Antibody Fv variants against an ArsR family regulator

The target is a bacterial ArsR family transcriptional regulator.

Target sequence: MELSMTHNLTDPMIEEVSGLFSALGDISRLKVLRTLLNASEPLSQGAVAKKAGLNQANASKHLSCLVRSGLVKRDPDGNTVYYSLVQPLVSNLCDLVCGHVSSRAKSTYQALR

Starting Fv, numbered sequentially along each chain: VH: QVQLQESGPGLVKPSETLSLTCTVSGFSISKYSLHWVRQAPGKGLEWLGVIEGGVITYYNTPFTSRLTISVDTSKNQFSLKLSSVTAADTAVYYCARQKVQALPHWGQGTLVTVSS VL: EIVLTQSPDFQSVTPKEKVTITCRASQSVGKSLHWYQQKPDQSPKLLIKHVTKLESGIPSRFSGSGSGTDFTLTINSLEAEDAATYYCQQYYNNLSTFGQGTKLEIK

All structures and binding effects here are computed, and none has been measured.

The first variant, heavy K31→M + light Y92→K + light N93→D, underperforms the starting design in silico. Heavy K31 hydrogen-bonds to target G78 and N79, whereas methionine only grazes target R74 and P76. Light Y92 and N93 both engage target Q87, and their replacements largely let go. Light N94 picks up a hydrogen bond to that residue's backbone, apparently too little to compensate. The starting design remains the current lead.

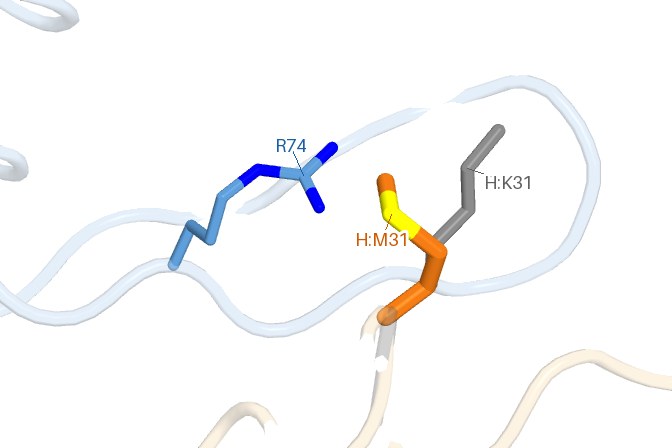
Heavy K31→M near target R74, with the old binder laid onto the new pose, the old side chain gray, the new one orange and the target blue. Throughout, dashed lines are the polar contacts of just the one model drawn; a bond that most other predictions lack is treated as absent in the text.

With heavy I56→Y + light N93→D, predicted binding is weaker. Heavy I56 has no stable target contact to lose, while light N93 hydrogen-bonds to the backbone of target Q87. An aspartate side chain cannot donate such a bond, but the variant's placement is too uncertain to establish a cause.

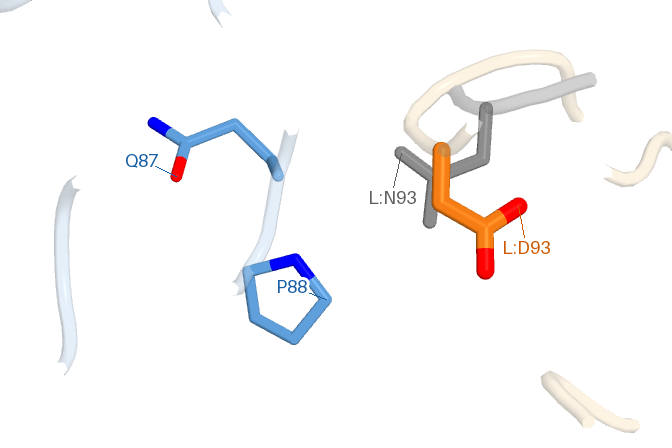
Light N93→D beside target Q87 and P88.

Heavy Q98→S + light Y92→K + light N93→D is predicted to be strongly deleterious. Heavy Q98 hydrogen-bonds to target D75, which the shorter serine may not reach, and both light replacements alter partners of target Q87. No reliable pose emerges, perhaps because separate parts of the interface are disturbed together.

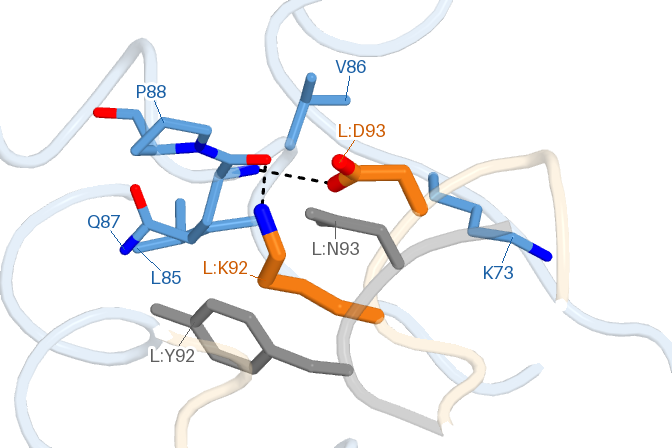
Light N93→D and Y92→K with target K73, V86, Q87 and P88.

Heavy S33→I + heavy E52→D + light H50→L gives much weaker predicted binding. In the current lead, heavy E52 forms a salt bridge with target K73, heavy S33 brushes target D75 and P76, and light H50 brushes target E41 and P42. The variant shortens the acid and puts hydrophobic groups near charged ones, but without a dependable structure these effects cannot be separated.

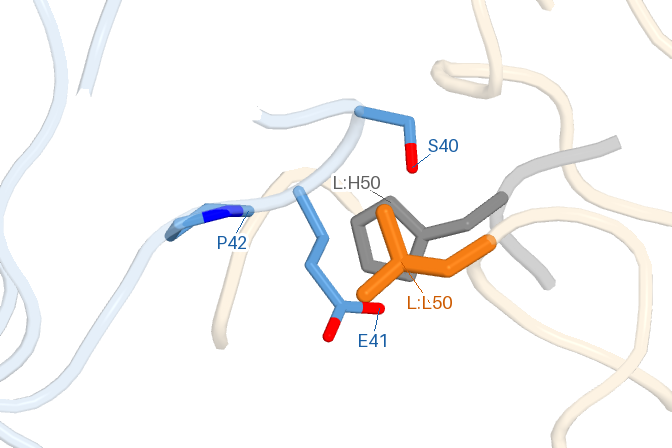
Light H50→L near target S40, E41 and P42.

Heavy Y32→L + heavy S33→P + heavy V100→I underperforms by a wide margin in silico. Heavy Y32 lies against target D77 and G78, and heavy V100 against target P42 and Y82. The new contacts are unresolved. Losing the aromatic ring, constraining CDR-H1 with proline or enlarging the valine could each contribute.

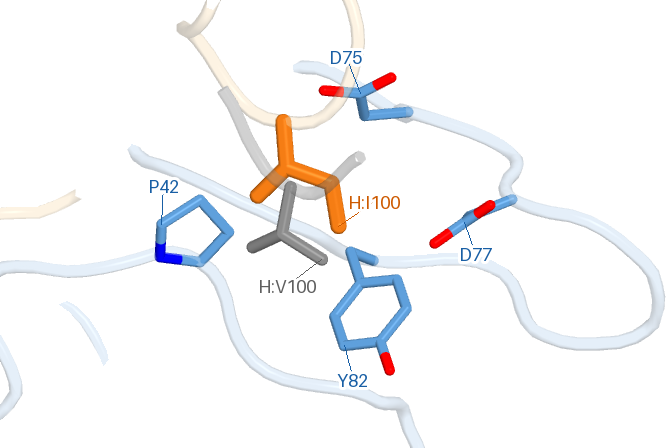
Heavy V100→I among target P42, D75, D77 and Y82.

For heavy Y32→R + heavy V100→R + light N94→W, predicted binding is far weaker. Long, charged arginines replace the side chains resting on target D77, G78, P42 and Y82, and a bulky tryptophan replaces the asparagine bonded to target K73. A poorer fit is plausible, although the Fv cannot be placed with confidence.

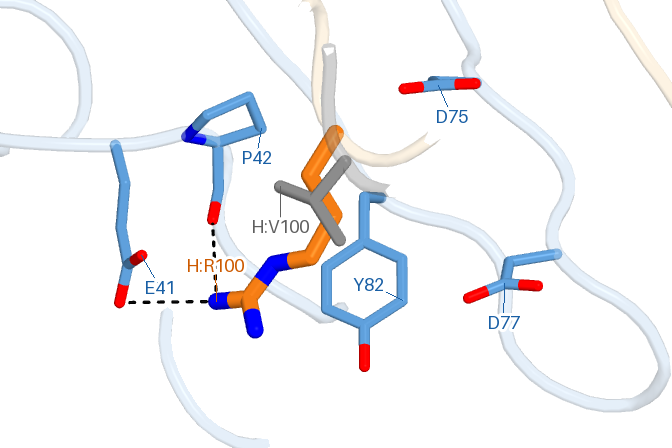
Heavy V100→R with target E41, P42, D75, D77 and Y82.

Heavy K99→Y + heavy Q101→Y + light N94→D is predicted to be highly deleterious. Tyrosine cannot reproduce the salt bridge from heavy K99 to target D77, and it is bulkier than heavy Q101, which sits against target P42. Light D94 could in principle pair with target K73, the asparagine's partner, but there is no trustworthy pose in which to check.

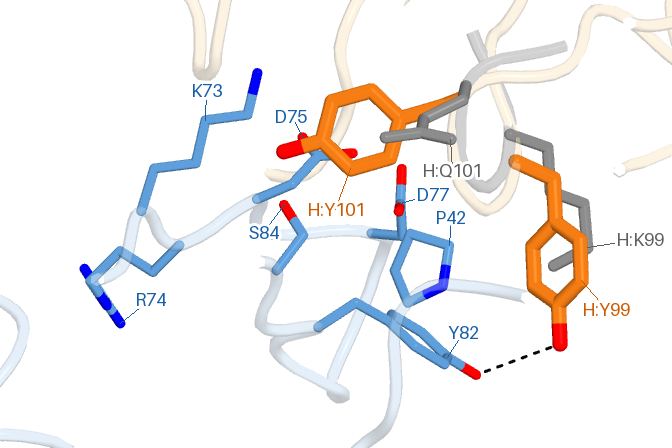
Heavy Q101→Y and K99→Y near target P42, K73, D75 and D77.

Heavy Q101→L + light S32→Y underperforms in silico. The leucine removes a polar amide from a residue touching target P42, while the tyrosine adds bulk where light S32 has no lasting contact. The resulting arrangement is uncertain, and so is the reason for the loss.

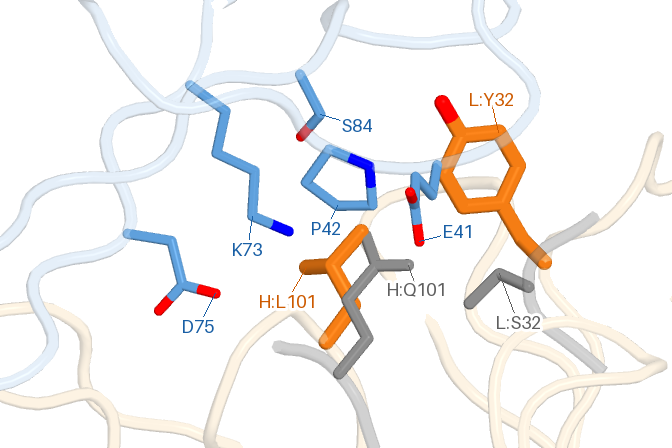
Heavy Q101→L and light S32→Y with target E41, P42, K73, D75 and S84.

Light K31→Y + light H50→K makes predicted binding much weaker. Light K31 rests on target S40, and light H50 just reaches target E41 and P42. Both replacements therefore reshape the surface facing one target loop. Lysine might seem to suit the glutamate there, yet no well-defined complex results.

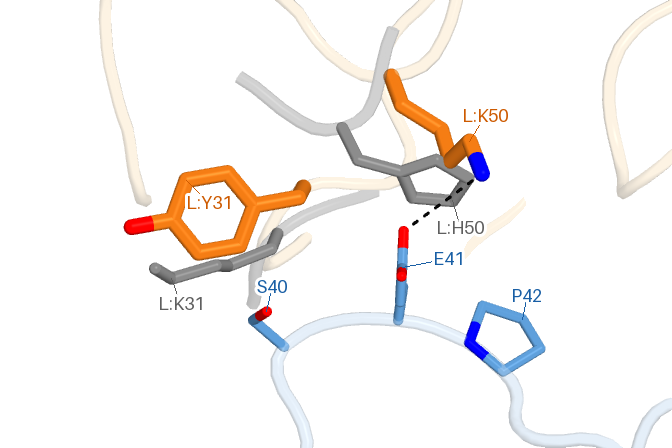
Light K31→Y and H50→K beside target S40, E41 and P42.

Heavy K31→D + heavy E52→L + light K31→R greatly underperforms in silico. Leucine cannot keep the salt bridge to target K73, which is one likely cost. The other replacements reverse a charge beside target G78 and N79 and enlarge the group on target S40, with effects that the unreliable pose leaves open.

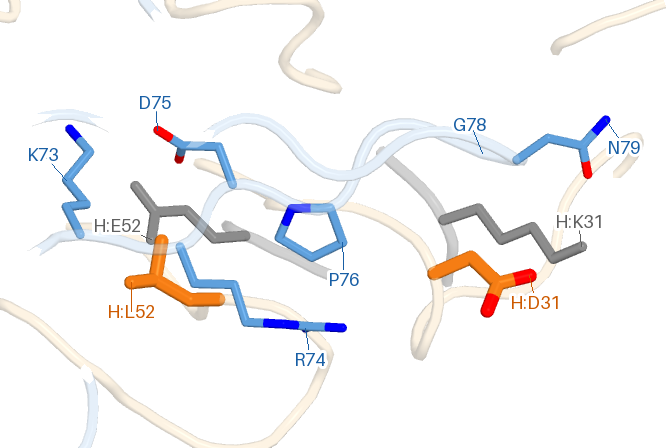
Heavy K31→D and E52→L near target K73, P76, G78 and N79.

Heavy K31→D + heavy Q98→E + light T52→S is predicted to be roughly neutral and is not kept. Heavy D31 gives up the bonds to target G78 and N79 and only skims target P76. Heavy E98 trades a hydrogen bond with target D75 for a salt bridge with target K73, but sits near the like charge of D75. Light position 52 stays out of contact. Elsewhere, light N93 gains contact with target P88, light N94 switches from target K73 to the Q87 backbone, and light Y92 leaves target Q87. Gains and losses seem to cancel.

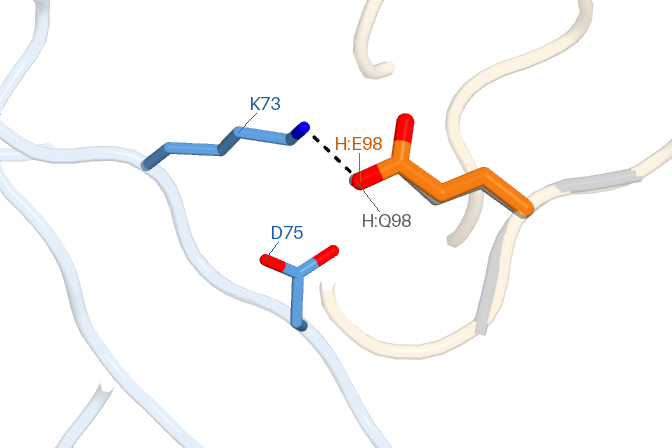
Heavy Q98→E with target K73 and D75, the old binder laid onto the new pose.

With heavy G53→D + light G30→K, predicted binding is much stronger, and this variant becomes the current lead. Neither glycine has a steady target contact. Light K30 now hydrogen-bonds to the backbone of target L37 and A39 and lies along S40. Lysine suits this spot, where a helix gives way to a loop, because its long chain can carry an amino group to exposed carbonyls. Light N94 also gains a backbone bond with target Q87. Heavy D53 only grazes target R74, so the contacts point toward the lysine, but neither replacement is tested alone.

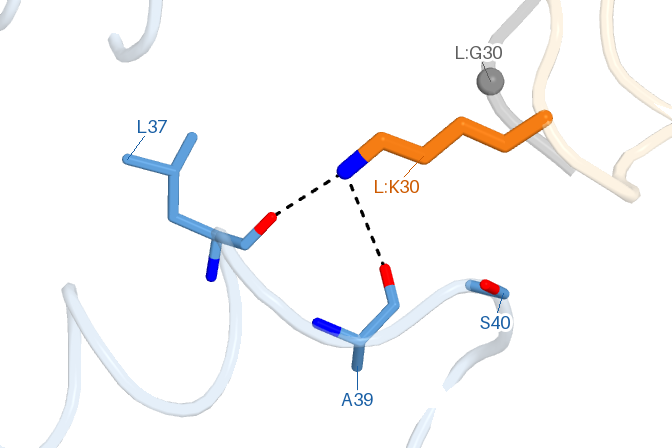
Light G30→K beside target L37, A39 and S40.

Heavy V100→Y + light H50→R + light Y92→H is predicted to be strongly deleterious relative to this new lead. Heavy Y100 keeps valine's contacts with target P42, D75 and Y82 but loses D77. Light R50 stays against target E41 and P42 and adds a bond to the S40 backbone. Light H92, however, loses tyrosine's hydrogen bond and packing with target Q87. The bonds from light K30 to target L37 and from light N94 to target Q87 also vanish, suggesting a broader loosening of the light chain.

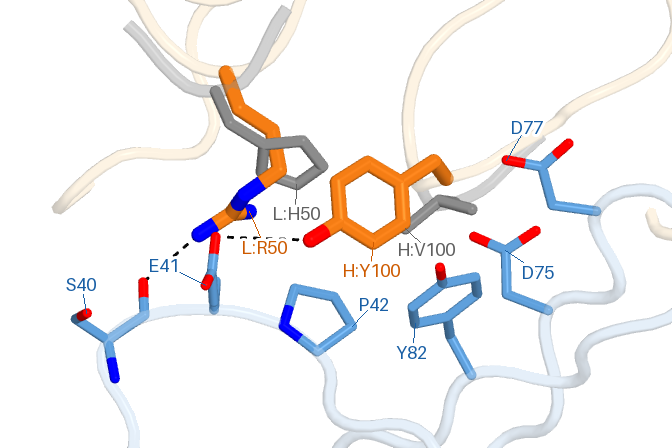
Heavy V100→Y and light H50→R with target S40, E41, P42, D75, D77 and Y82.

Heavy K99→T + light N93→D + light N94→V outperforms the current lead in silico and takes its place. Light V94 gives up the hydrogen bond to target K73, keeps the backbone bond with target Q87 and settles against target V86, a natural hydrophobic partner. Heavy T99 still touches target D77 without the salt bridge, and light D93 has only a faint version of asparagine's contact with target Q87 and P88. The new nonpolar contact may outweigh these losses, though its share is not isolated. Light N93→D, present in earlier weaker variants, is evidently tolerated in this combination.

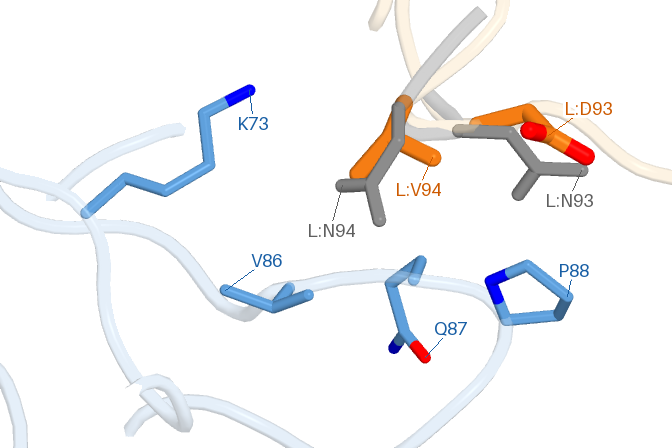
Light N94→V and N93→D near target K73, V86, Q87 and P88.

Heavy E52→L + light K31→R + light S32→Y yields weaker predicted binding. Light R31 holds target S40 as lysine does, light Y32 spreads over target S40, E41, P42 and S84, and heavy Q101 gains hydrogen bonds to target K73 and S84. Heavy L52, though, meets target K73 with a hydrocarbon in place of a counter-charge. Losing that salt bridge may cost more than the added contacts return.

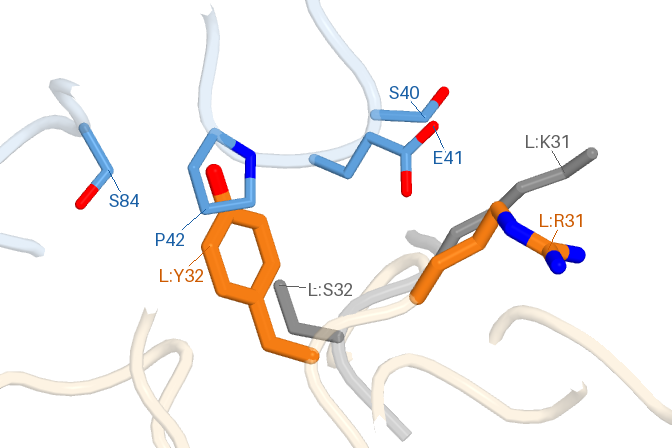
Light S32→Y and K31→R with target S40, E41, P42 and S84.

Heavy Q98→E + heavy T99→K + heavy Q101→L is predicted to be deleterious. Heavy E98 and K99 form salt bridges with target K73 and D77 respectively, but the glutamate again sits near acidic target D75. Heavy L101 touches target P42 and K73, while the backbone bonds from heavy positions 100 and 101 to target D75 disappear. Light K30 also loses target A39 and S40. The added ion pairs apparently cannot make up for the lost hydrogen bonds.

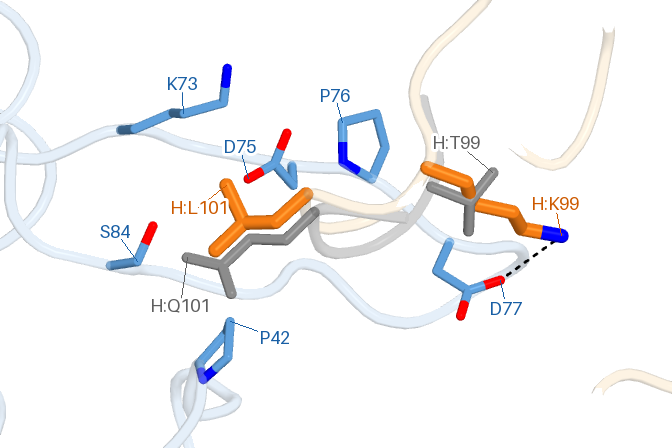
Heavy Q101→L and T99→K among target P42, K73, D75 and D77.

For heavy E52→D + heavy T99→Q + light V94→T, predicted binding is about unchanged, and the current lead stays. The shorter acid still pairs with target K73, and heavy Q99 adds a hydrogen bond to target D77. Light T94 exchanges contact with target V86 for a further bond to the Q87 backbone. Together these look like an even trade.

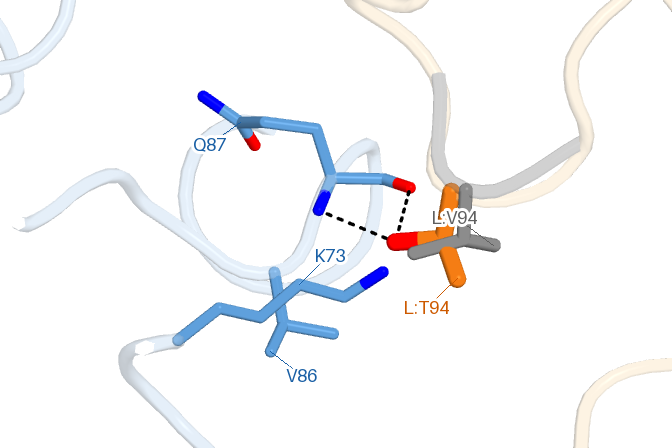
Light V94→T beside target K73, V86 and Q87.

Heavy V100→R + light K30→M + light K31→S underperforms in silico. Heavy R100 gains a salt bridge with target D77 but leaves target P42. Light M30, lacking an amino group, loses the bonds to target L37 and A39, and light S31 touches target S40 without the former backbone bond. Light Y92 gains contact with target P88 but drops its hydrogen bond to target Q87. The looser hold on the target stretch from L37 to P42 probably contributes.

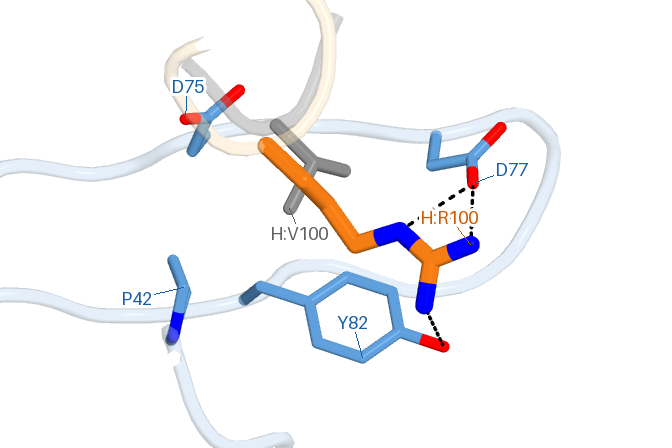
Heavy V100→R with target P42, D75, D77 and Y82.

The best design overall carries heavy G53→D + heavy K99→T + light G30→K + light N93→D + light N94→V. Its predicted binding is much stronger than that of the start, and its interface is modelled with confidence.

Final Fv: VH: QVQLQESGPGLVKPSETLSLTCTVSGFSISKYSLHWVRQAPGKGLEWLGVIEDGVITYYNTPFTSRLTISVDTSKNQFSLKLSSVTAADTAVYYCARQTVQALPHWGQGTLVTVSS VL: EIVLTQSPDFQSVTPKEKVTITCRASQSVKKSLHWYQQKPDQSPKLLIKHVTKLESGIPSRFSGSGSGTDFTLTINSLEAEDAATYYCQQYYDVLSTFGQGTKLEIK

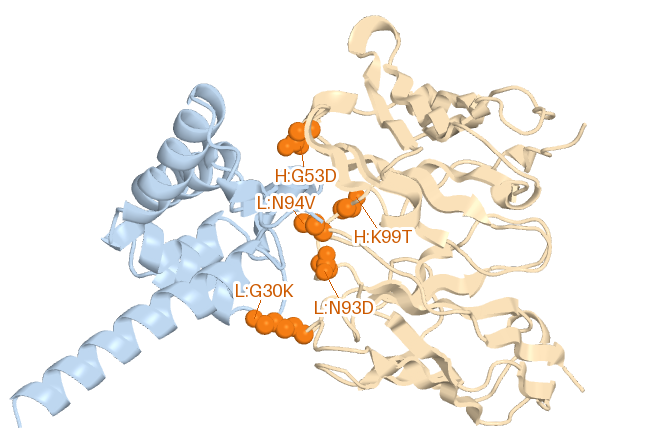
The whole final complex, with the target pale blue, the binder pale orange and side chains that differ from the start as orange spheres.

On the light chain, the predictions favor a hold on two target loops. At one, a long hydrogen-bond donor, light K30, reaches the backbone of target L37 and A39, while light K31, H50 and K53 cover target S40 to P42. At the other, light Y92 bonds to target Q87 and S91, and a small branched residue at light 94, valine or threonine, pairs with the backbone of target Q87.

On the heavy chain, they favor an acid at position 52 for target K73, a compact valine at 100 against target P42 and Y82, and neutral glutamines at 98 and 101, in a loop that supplies hydrogen bonds to target D75. Heavy Y32 rests on target P76, and heavy 99 can be threonine or glutamine, with no need for a salt bridge.

Since every variant combines replacements, these preferences are inferences. The predictions argue against enlarging heavy V100, placing leucine at heavy 52 or 101, replacing light Y92 or H50, and adding salt bridges at the expense of the hydrogen bonds around target D75 and A39.